# Interface mutations in a minibinder against methylated-DNA--protein-cysteine methyltransferase

The target was a bacterial methylated-DNA--protein-cysteine methyltransferase.

Target sequence: MLLYDYLDTPIGILEIACDENYIFGICFTDQRKKTSSSLLSKQAKHELKEYFEGRRTAFSLPLRLDGTPFQKEVWKALYEIPYARTCSYKDIAVKIGRPGAARAVGQACNKNPIAIVIPCHRVIGSSKKLVGYAGGPEKKLYLLNLEQNLLKLSGQ

Starting binder: GPEDFPSKEAYRIYQKIGLQIRKINMRFFVIGLLLKDYARLKKKKLKSKDQKAWIEEIKEAVPLIYNKAQESRKKLARYIKEFLKQ

Computed backbone of the complex, before any changes:
């Protein structure tokens, strides 16, 4: 049975969908529904609070990803991008053994079910464009600035 | 907490006000960062391919972020009016 919990952040409300064992989703929402907290959702909120405070660079949350085999390959590759690092859609396509698939990688990034923890905001187009972040460019820019990556986009 | 308010409805509206304020603040903060970087790059005589692309990205993103901030300001005004009737 899925439980839904909520966290206020500087860039919006995060809805956390989980069961007792796995996180299934972390998505921005404009609406709070009835809250159902668990130990896991409380752990997720704790780790996300630390991230937004600049005190956490990695997550230790158990994830369950539902999607096509291609989507899961992309999301697993995204998960491995370190804090304060970025890569291109082409880099991800090469990493998963599909070097011609950068456009499809971008589409899979837009379907990311677990925002922030699967760090699609760390993937930038080959010319470091903001295109493709599902929460809109302002959330991506906020997260990149938080991780001290914004100047890297400008060619600093 | 909710007990500091005249009703559960008043508290709920107050929470909506806080959300819109945070969204407005986030959006203007990001606009400020982008415009500062835009100004820095526009002063450069010679620009790399990446820097030229970043200038164009800023020009596309800023109006979008501004429009979203204006949507939040409209909601905020409505919620403030509703709250003051509680």

The structures, and the binding outcomes drawn from them, were all computed rather than measured.

## Step 1: p.Leu19Pro/p.Asp50Glu

With p.Leu19Pro/p.Asp50Glu, predicted affinity fell below that of the starting design, which served as the reference. Leu19, in the binder's first helix, had rested against target Ile13, while Asp50, in the second, only grazed target Ser126 and Lys128. The variant could not be placed reliably. Proline probably disturbed the helix, although neither mutation was tested alone.

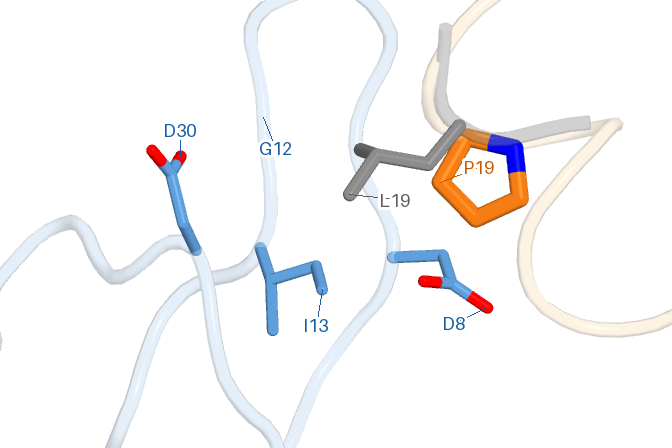
The p.Leu19Pro site, laid onto the reference pose near target Asp8, Gly12, Ile13 and Asp30, with the old side chain gray, the new one orange and target residues blue. These views use one predicted model apiece and draw its polar contacts as dashes; the text goes by what most predictions agree on, which may be fewer bonds.

## Step 2: p.Val30Arg/p.Leu33Thr

Predicted affinity fell sharply with p.Val30Arg/p.Leu33Thr. On the first helix, Val30 had nestled against target Glu138, Leu141 and Tyr142, and Leu33 against target Asn145 and Leu150. No dependable binding mode emerged, perhaps because a long charged side chain and a small polar one suited this largely nonpolar packing poorly.

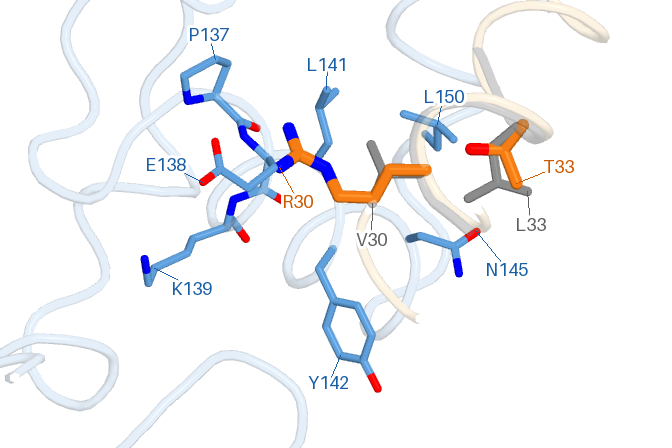
The p.Val30Arg/p.Leu33Thr variant on the reference pose, with target Glu138, Leu141, Tyr142, Asn145 and Leu150.

## Step 3: p.Val30Ala

The p.Val30Ala mutation lowered predicted affinity and left the binder's placement uncertain. Alanine is comfortable in a helix, so the likelier cost was losing the methyl groups that had reached target Glu138, Leu141 and Tyr142.

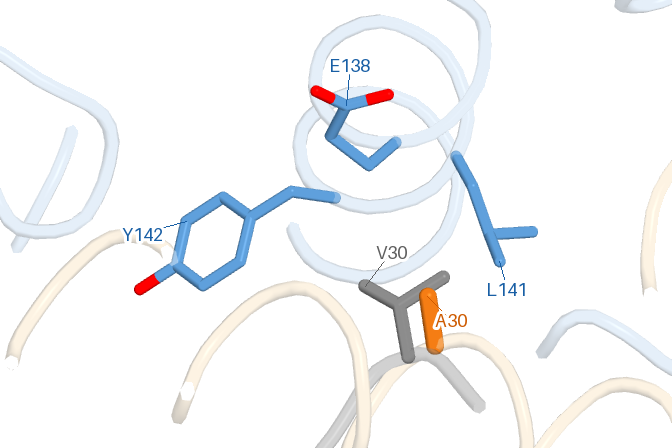
The p.Val30Ala site beside target Glu138, Leu141 and Tyr142.

## Step 4: p.Gln51Asn

After p.Gln51Asn, predicted affinity fell. Gln51, on the second helix, had merely brushed target Ser154, yet the shorter amide gave no trustworthy complex. So faint a contact did not explain the loss.

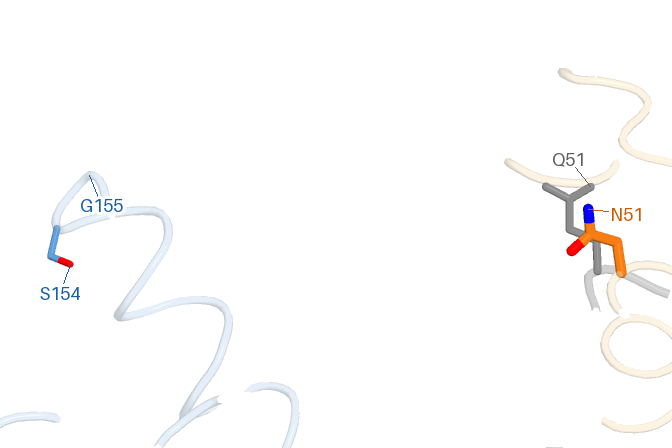
The p.Gln51Asn site with target Ser154 and Gly155.

## Step 5: p.Ile65Trp

Predicted affinity dropped with p.Ile65Trp. Ile65, on the second helix, had leaned on target Glu138, which also formed salt bridges with binder Arg27 and Lys68. The variant's orientation was unresolved, but an indole may have been too bulky for this crowded spot.

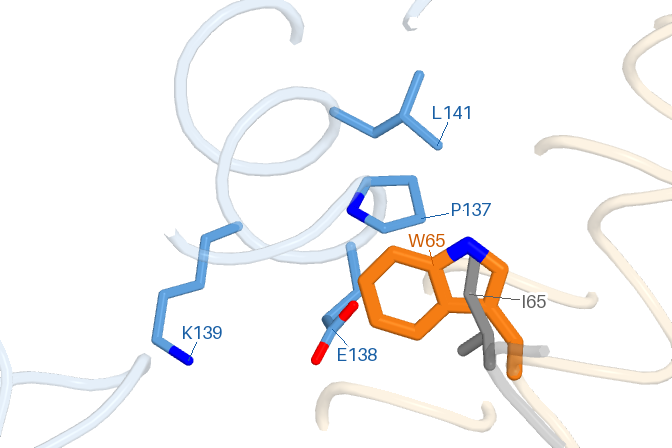
The p.Ile65Trp variant overlaid on the reference pose, near target Pro137, Glu138, Lys139 and Leu141.

## Step 6: p.Arg40Thr

The p.Arg40Thr mutation left predicted affinity essentially unchanged and was not kept. Arg40, late in the first helix, had made a hydrogen bond to target Ser154, whereas threonine only skimmed target Gln156. That bond apparently contributed little, as is common where water can compete.

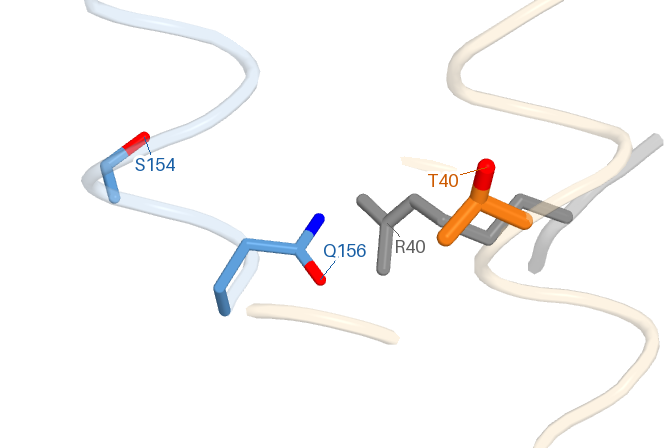
The p.Arg40Thr site with target Ser154 and Gln156.

## Step 7: p.Ile65Arg

A steep fall in predicted affinity followed p.Ile65Arg. Arginine could in principle have paired with target Glu138, but no convincing complex was modelled. Together with the tryptophan result, this suggested that isoleucine's compact, nonpolar fit against the glutamate mattered more than an opposite charge.

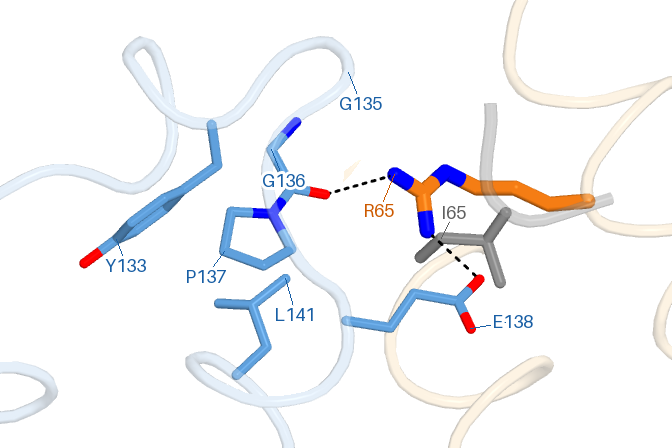
The p.Ile65Arg site among target Tyr133, Pro137, Glu138 and Leu141.

## Step 8: p.Leu19Phe

With p.Leu19Phe, predicted affinity fell. Leucine had lain against target Ile13, and the new ring's contacts could not be assigned. Hydrophobicity alone seemed insufficient here, with a branched side chain perhaps fitting better than a flat one.

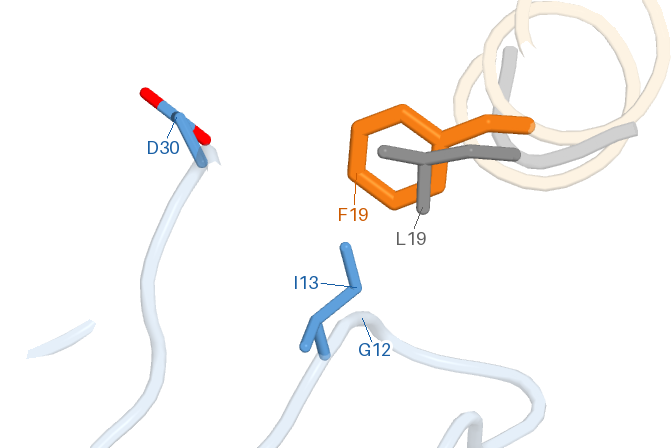
The p.Leu19Phe site beside target Gly12, Ile13 and Asp30.

## Step 9: p.Val30Arg/p.Leu34Trp

The pair p.Val30Arg/p.Leu34Trp brought a large fall in predicted affinity. Both original side chains had met target Leu141, and the variant had no well-defined placement. Crowding or a buried charge was plausible. Binder Arg30 had also featured in the heavy loss of step 2, but its share was never isolated.

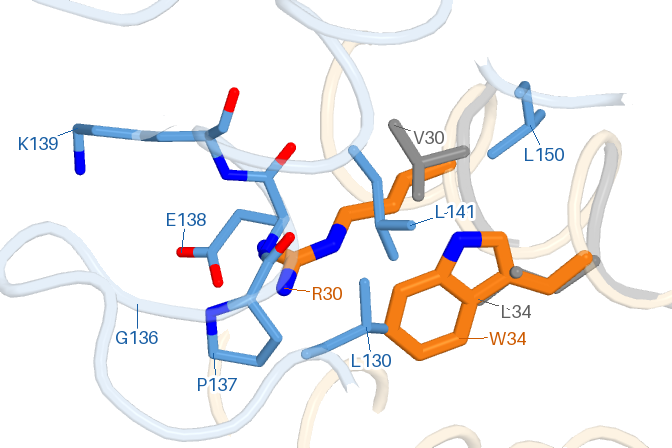
The p.Val30Arg/p.Leu34Trp variant on the reference pose, with target Leu130, Glu138, Leu141 and Leu150.

## Step 10: p.Phe29Ile

Predicted affinity declined with p.Phe29Ile. Phe29, on the first helix, had sat against target Tyr142. The new geometry was uncertain, but isoleucine presumably could not reproduce the broad contact between aromatic rings.

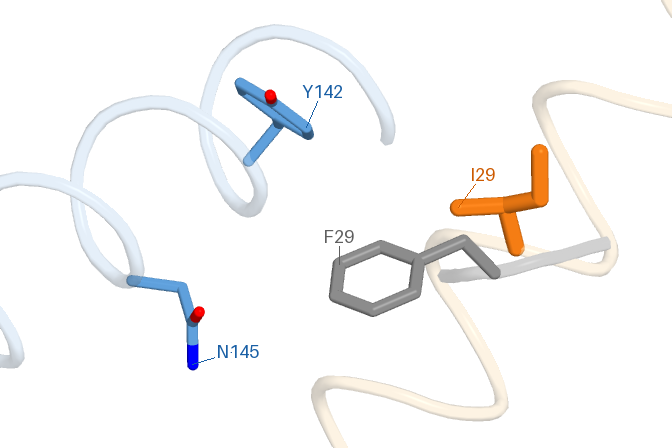
The p.Phe29Ile site with target Tyr142 and Asn145.

## Step 11: p.Arg40Asp/p.Asp50Asn

Under p.Arg40Asp/p.Asp50Asn, predicted affinity fell. Binder Arg40 had bonded to target Ser154, and binder Asp50 had grazed target Ser126 and Lys128; their replacements could not be located with confidence. Since threonine had been tolerated at position 40, the charge reversal, aspartate's poor helix propensity or the second mutation was a likelier cause than losing that bond.

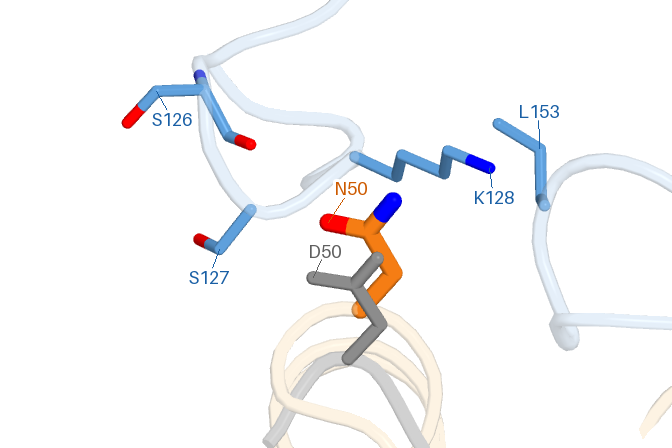
The p.Asp50Asn site laid onto the reference pose, near target Ser126, Ser127, Lys128 and Leu153.

## Step 12: p.Ala61Leu

Predicted affinity rose sharply with p.Ala61Leu. Ala61, on the second helix, had scarcely reached target Leu130 and Pro137, whereas leucine settled against that proline's ring. The larger side chain probably filled a nonpolar gap while remaining well suited to a helix. This variant replaced the starting design as the reference.

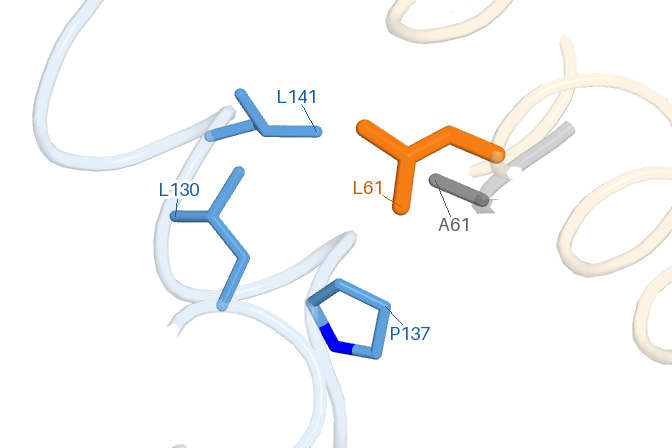
The p.Ala61Leu site with target Leu130, Pro137 and Leu141.

## Step 13: p.Trp54Tyr

Against the new reference, p.Trp54Tyr lowered predicted affinity. Trp54, on the second helix, had spanned target Leu130, Leu153 and Ser154. Tyrosine held on to Leu153 and Ser154 but lost Leu130, suggesting that the broader indole covered this patch better.

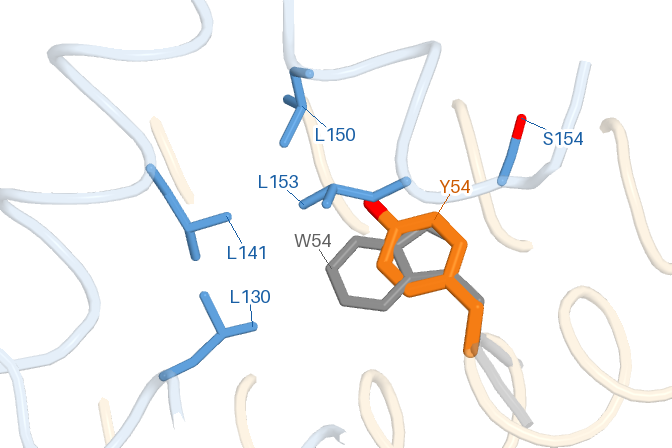
The p.Trp54Tyr site among target Leu130, Leu141, Leu150, Leu153 and Ser154.

## Step 14: p.Phe29Tyr/p.Val30Leu

With p.Phe29Tyr/p.Val30Leu, predicted affinity fell steeply. Binder Tyr29 gave up phenylalanine's contact with target Tyr142 and only brushed Asn145. Binder Leu30 retained target Leu141 and Tyr142 and added Glu138.

Elsewhere, binder Met26 and Asp37 gained packing against target Tyr142 and Leu151, respectively, while binder Leu19, Arg27 and Leu33 lost theirs against target Asp30, Glu138 and Asn145. Extra bulk from either mutation, or both, may have shifted how the first helix sat.

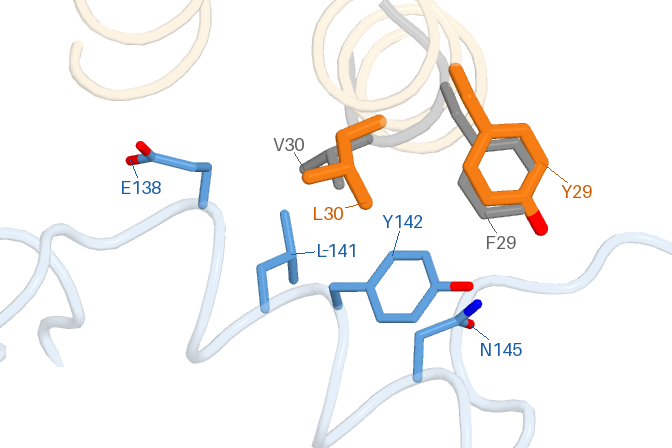
The p.Phe29Tyr/p.Val30Leu sites with target Glu138, Leu141, Tyr142 and Asn145.

## Step 15: p.Arg22Trp

The p.Arg22Trp mutation sent predicted affinity far below the reference. Arg22, on the first helix, had lain along target Asp8 and formed a salt bridge with it. No reliable arrangement was found for the variant, plausibly because a bulky, neutral ring could not replace that charge pairing.

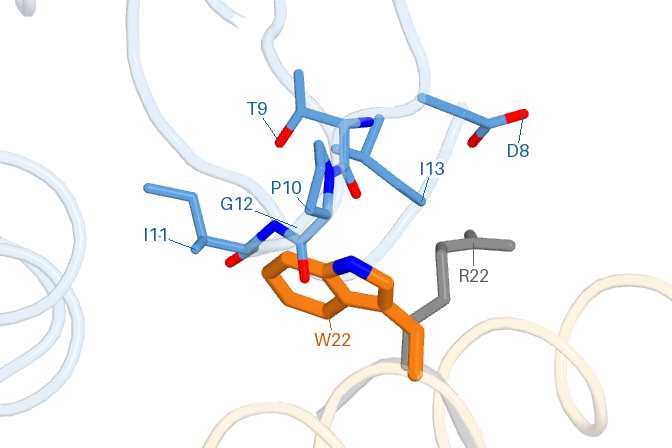
The p.Arg22Trp variant overlaid on the reference pose, beside target Asp8 through Ile13.

## Step 16: p.Gln20Asn/p.Glu57Gln

Predicted affinity held about level with p.Gln20Asn/p.Glu57Gln, and the reference stood. Position 20, on the first helix, made no consistent target contact with either side chain. On the second, Glu57 had grazed target Lys128 and Leu130, and glutamine grazed only the lysine. Both sites appeared peripheral.

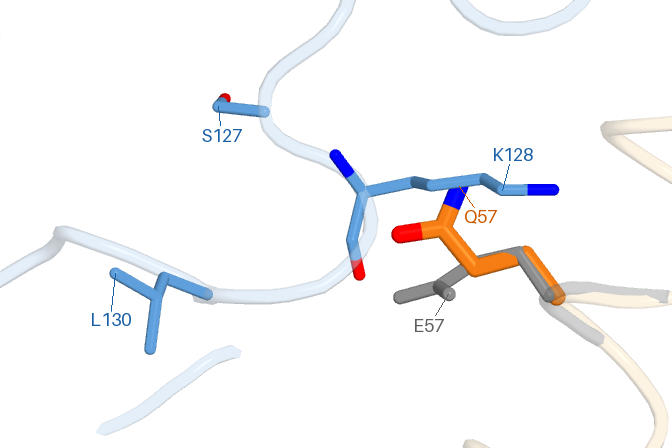
The p.Glu57Gln site with target Ser127, Lys128 and Leu130.

## Step 17: p.Asp37Glu/p.Glu57Gln

The combination p.Asp37Glu/p.Glu57Gln made little difference to predicted affinity and was not carried forward. Position 37, on the first helix, traded a faint contact with target Leu151 for a hydrogen bond to Ser154. Binder Gln57 bonded to the backbone of target Lys128 and lay against Lys129, but binder Trp54 lost its packing with target Leu130. The gains and the loss may have cancelled.

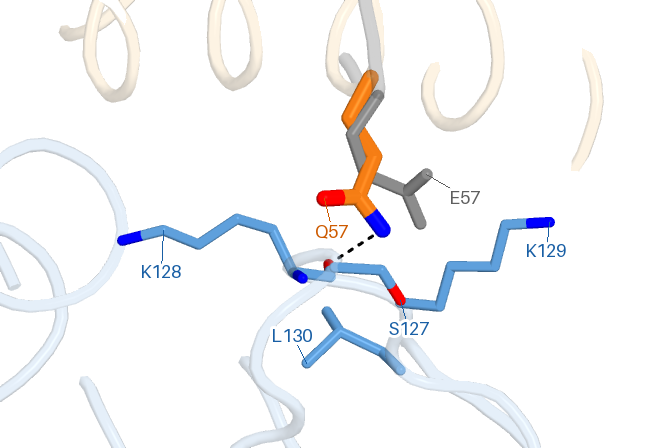
The p.Glu57Gln site beside target Ser127, Lys128, Lys129 and Leu130.

## Step 18: p.Lys23Leu/p.Gln51Glu

With p.Lys23Leu/p.Gln51Glu, predicted affinity rose, and both mutations were kept. On the first helix, Lys23's salt bridge to target Asp30 gave way to light leucine contacts with target Ile11, Gly12 and Lys139. Binder Glu51 rested on target Ser154, as glutamine had in this reference, and added a hydrogen bond to Gln156.

Binder Leu19 and Met26 also gained packing against target Gly12 and Tyr142, respectively. Closer seating of the first helix, the new hydrogen bond or both could have accounted for the rise.

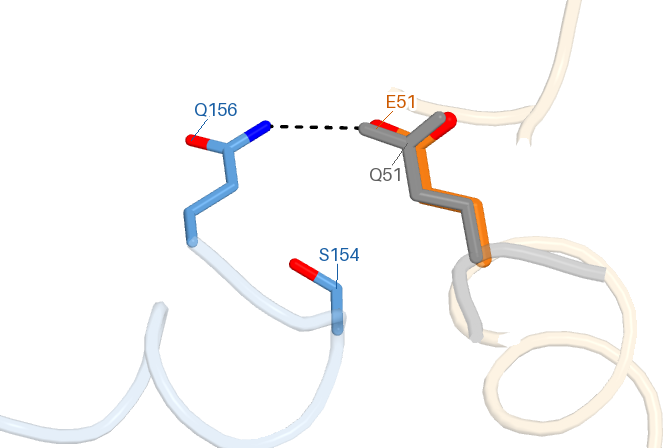
The p.Gln51Glu site with target Ser154 and Gln156.

## The design with p.Lys23Leu/p.Gln51Glu/p.Ala61Leu

The best design overall carried p.Lys23Leu/p.Gln51Glu/p.Ala61Leu. Its interface was modelled with confidence, and its predicted affinity stood far above that of the start.

Final binder: GPEDFPSKEAYRIYQKIGLQIRLINMRFFVIGLLLKDYARLKKKKLKSKDEKAWIEEIKELVPLIYNKAQESRKKLARYIKEFLKQ

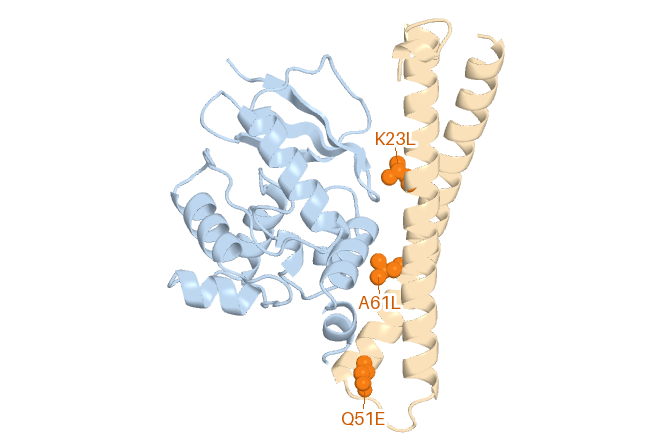
The whole final complex, with the target pale blue, the binder pale orange and the side chains of p.Lys23Leu/p.Gln51Glu/p.Ala61Leu as orange spheres.

## What the predictions favored

The predictions favored closely fitted nonpolar side chains on both binder helices. On the first, these were aliphatic Leu19 against target Ile13, aromatic Phe29 against target Tyr142, and compact Val30 among target Glu138, Leu141 and Tyr142. Binder Met26, Leu33 and Leu34 completed that face, though none was varied alone. On the second, Leu61 against target Pro137 gave the clearest gain, flanked by Trp54's broad ring over target Leu130, Leu153 and Ser154 and by Ile65 against target Glu138.

Positive binder side chains met the target's acids: Arg22 paired with Asp8, and the untested Arg27 and Lys68 with Glu138. Binder Leu23 and Glu51 were favored as a pair, while positions 20, 37 and 57 tolerated conservative changes and position 40 accepted threonine.

The predictions argued against shrinking binder Val30 or Trp54, replacing Phe29 with isoleucine, shortening Gln51, putting aromatic bulk at positions 19, 22 or 65, and placing arginine at 65. Combinations containing proline at 19, arginine or leucine at 30, or aspartate at 40 were also disfavored.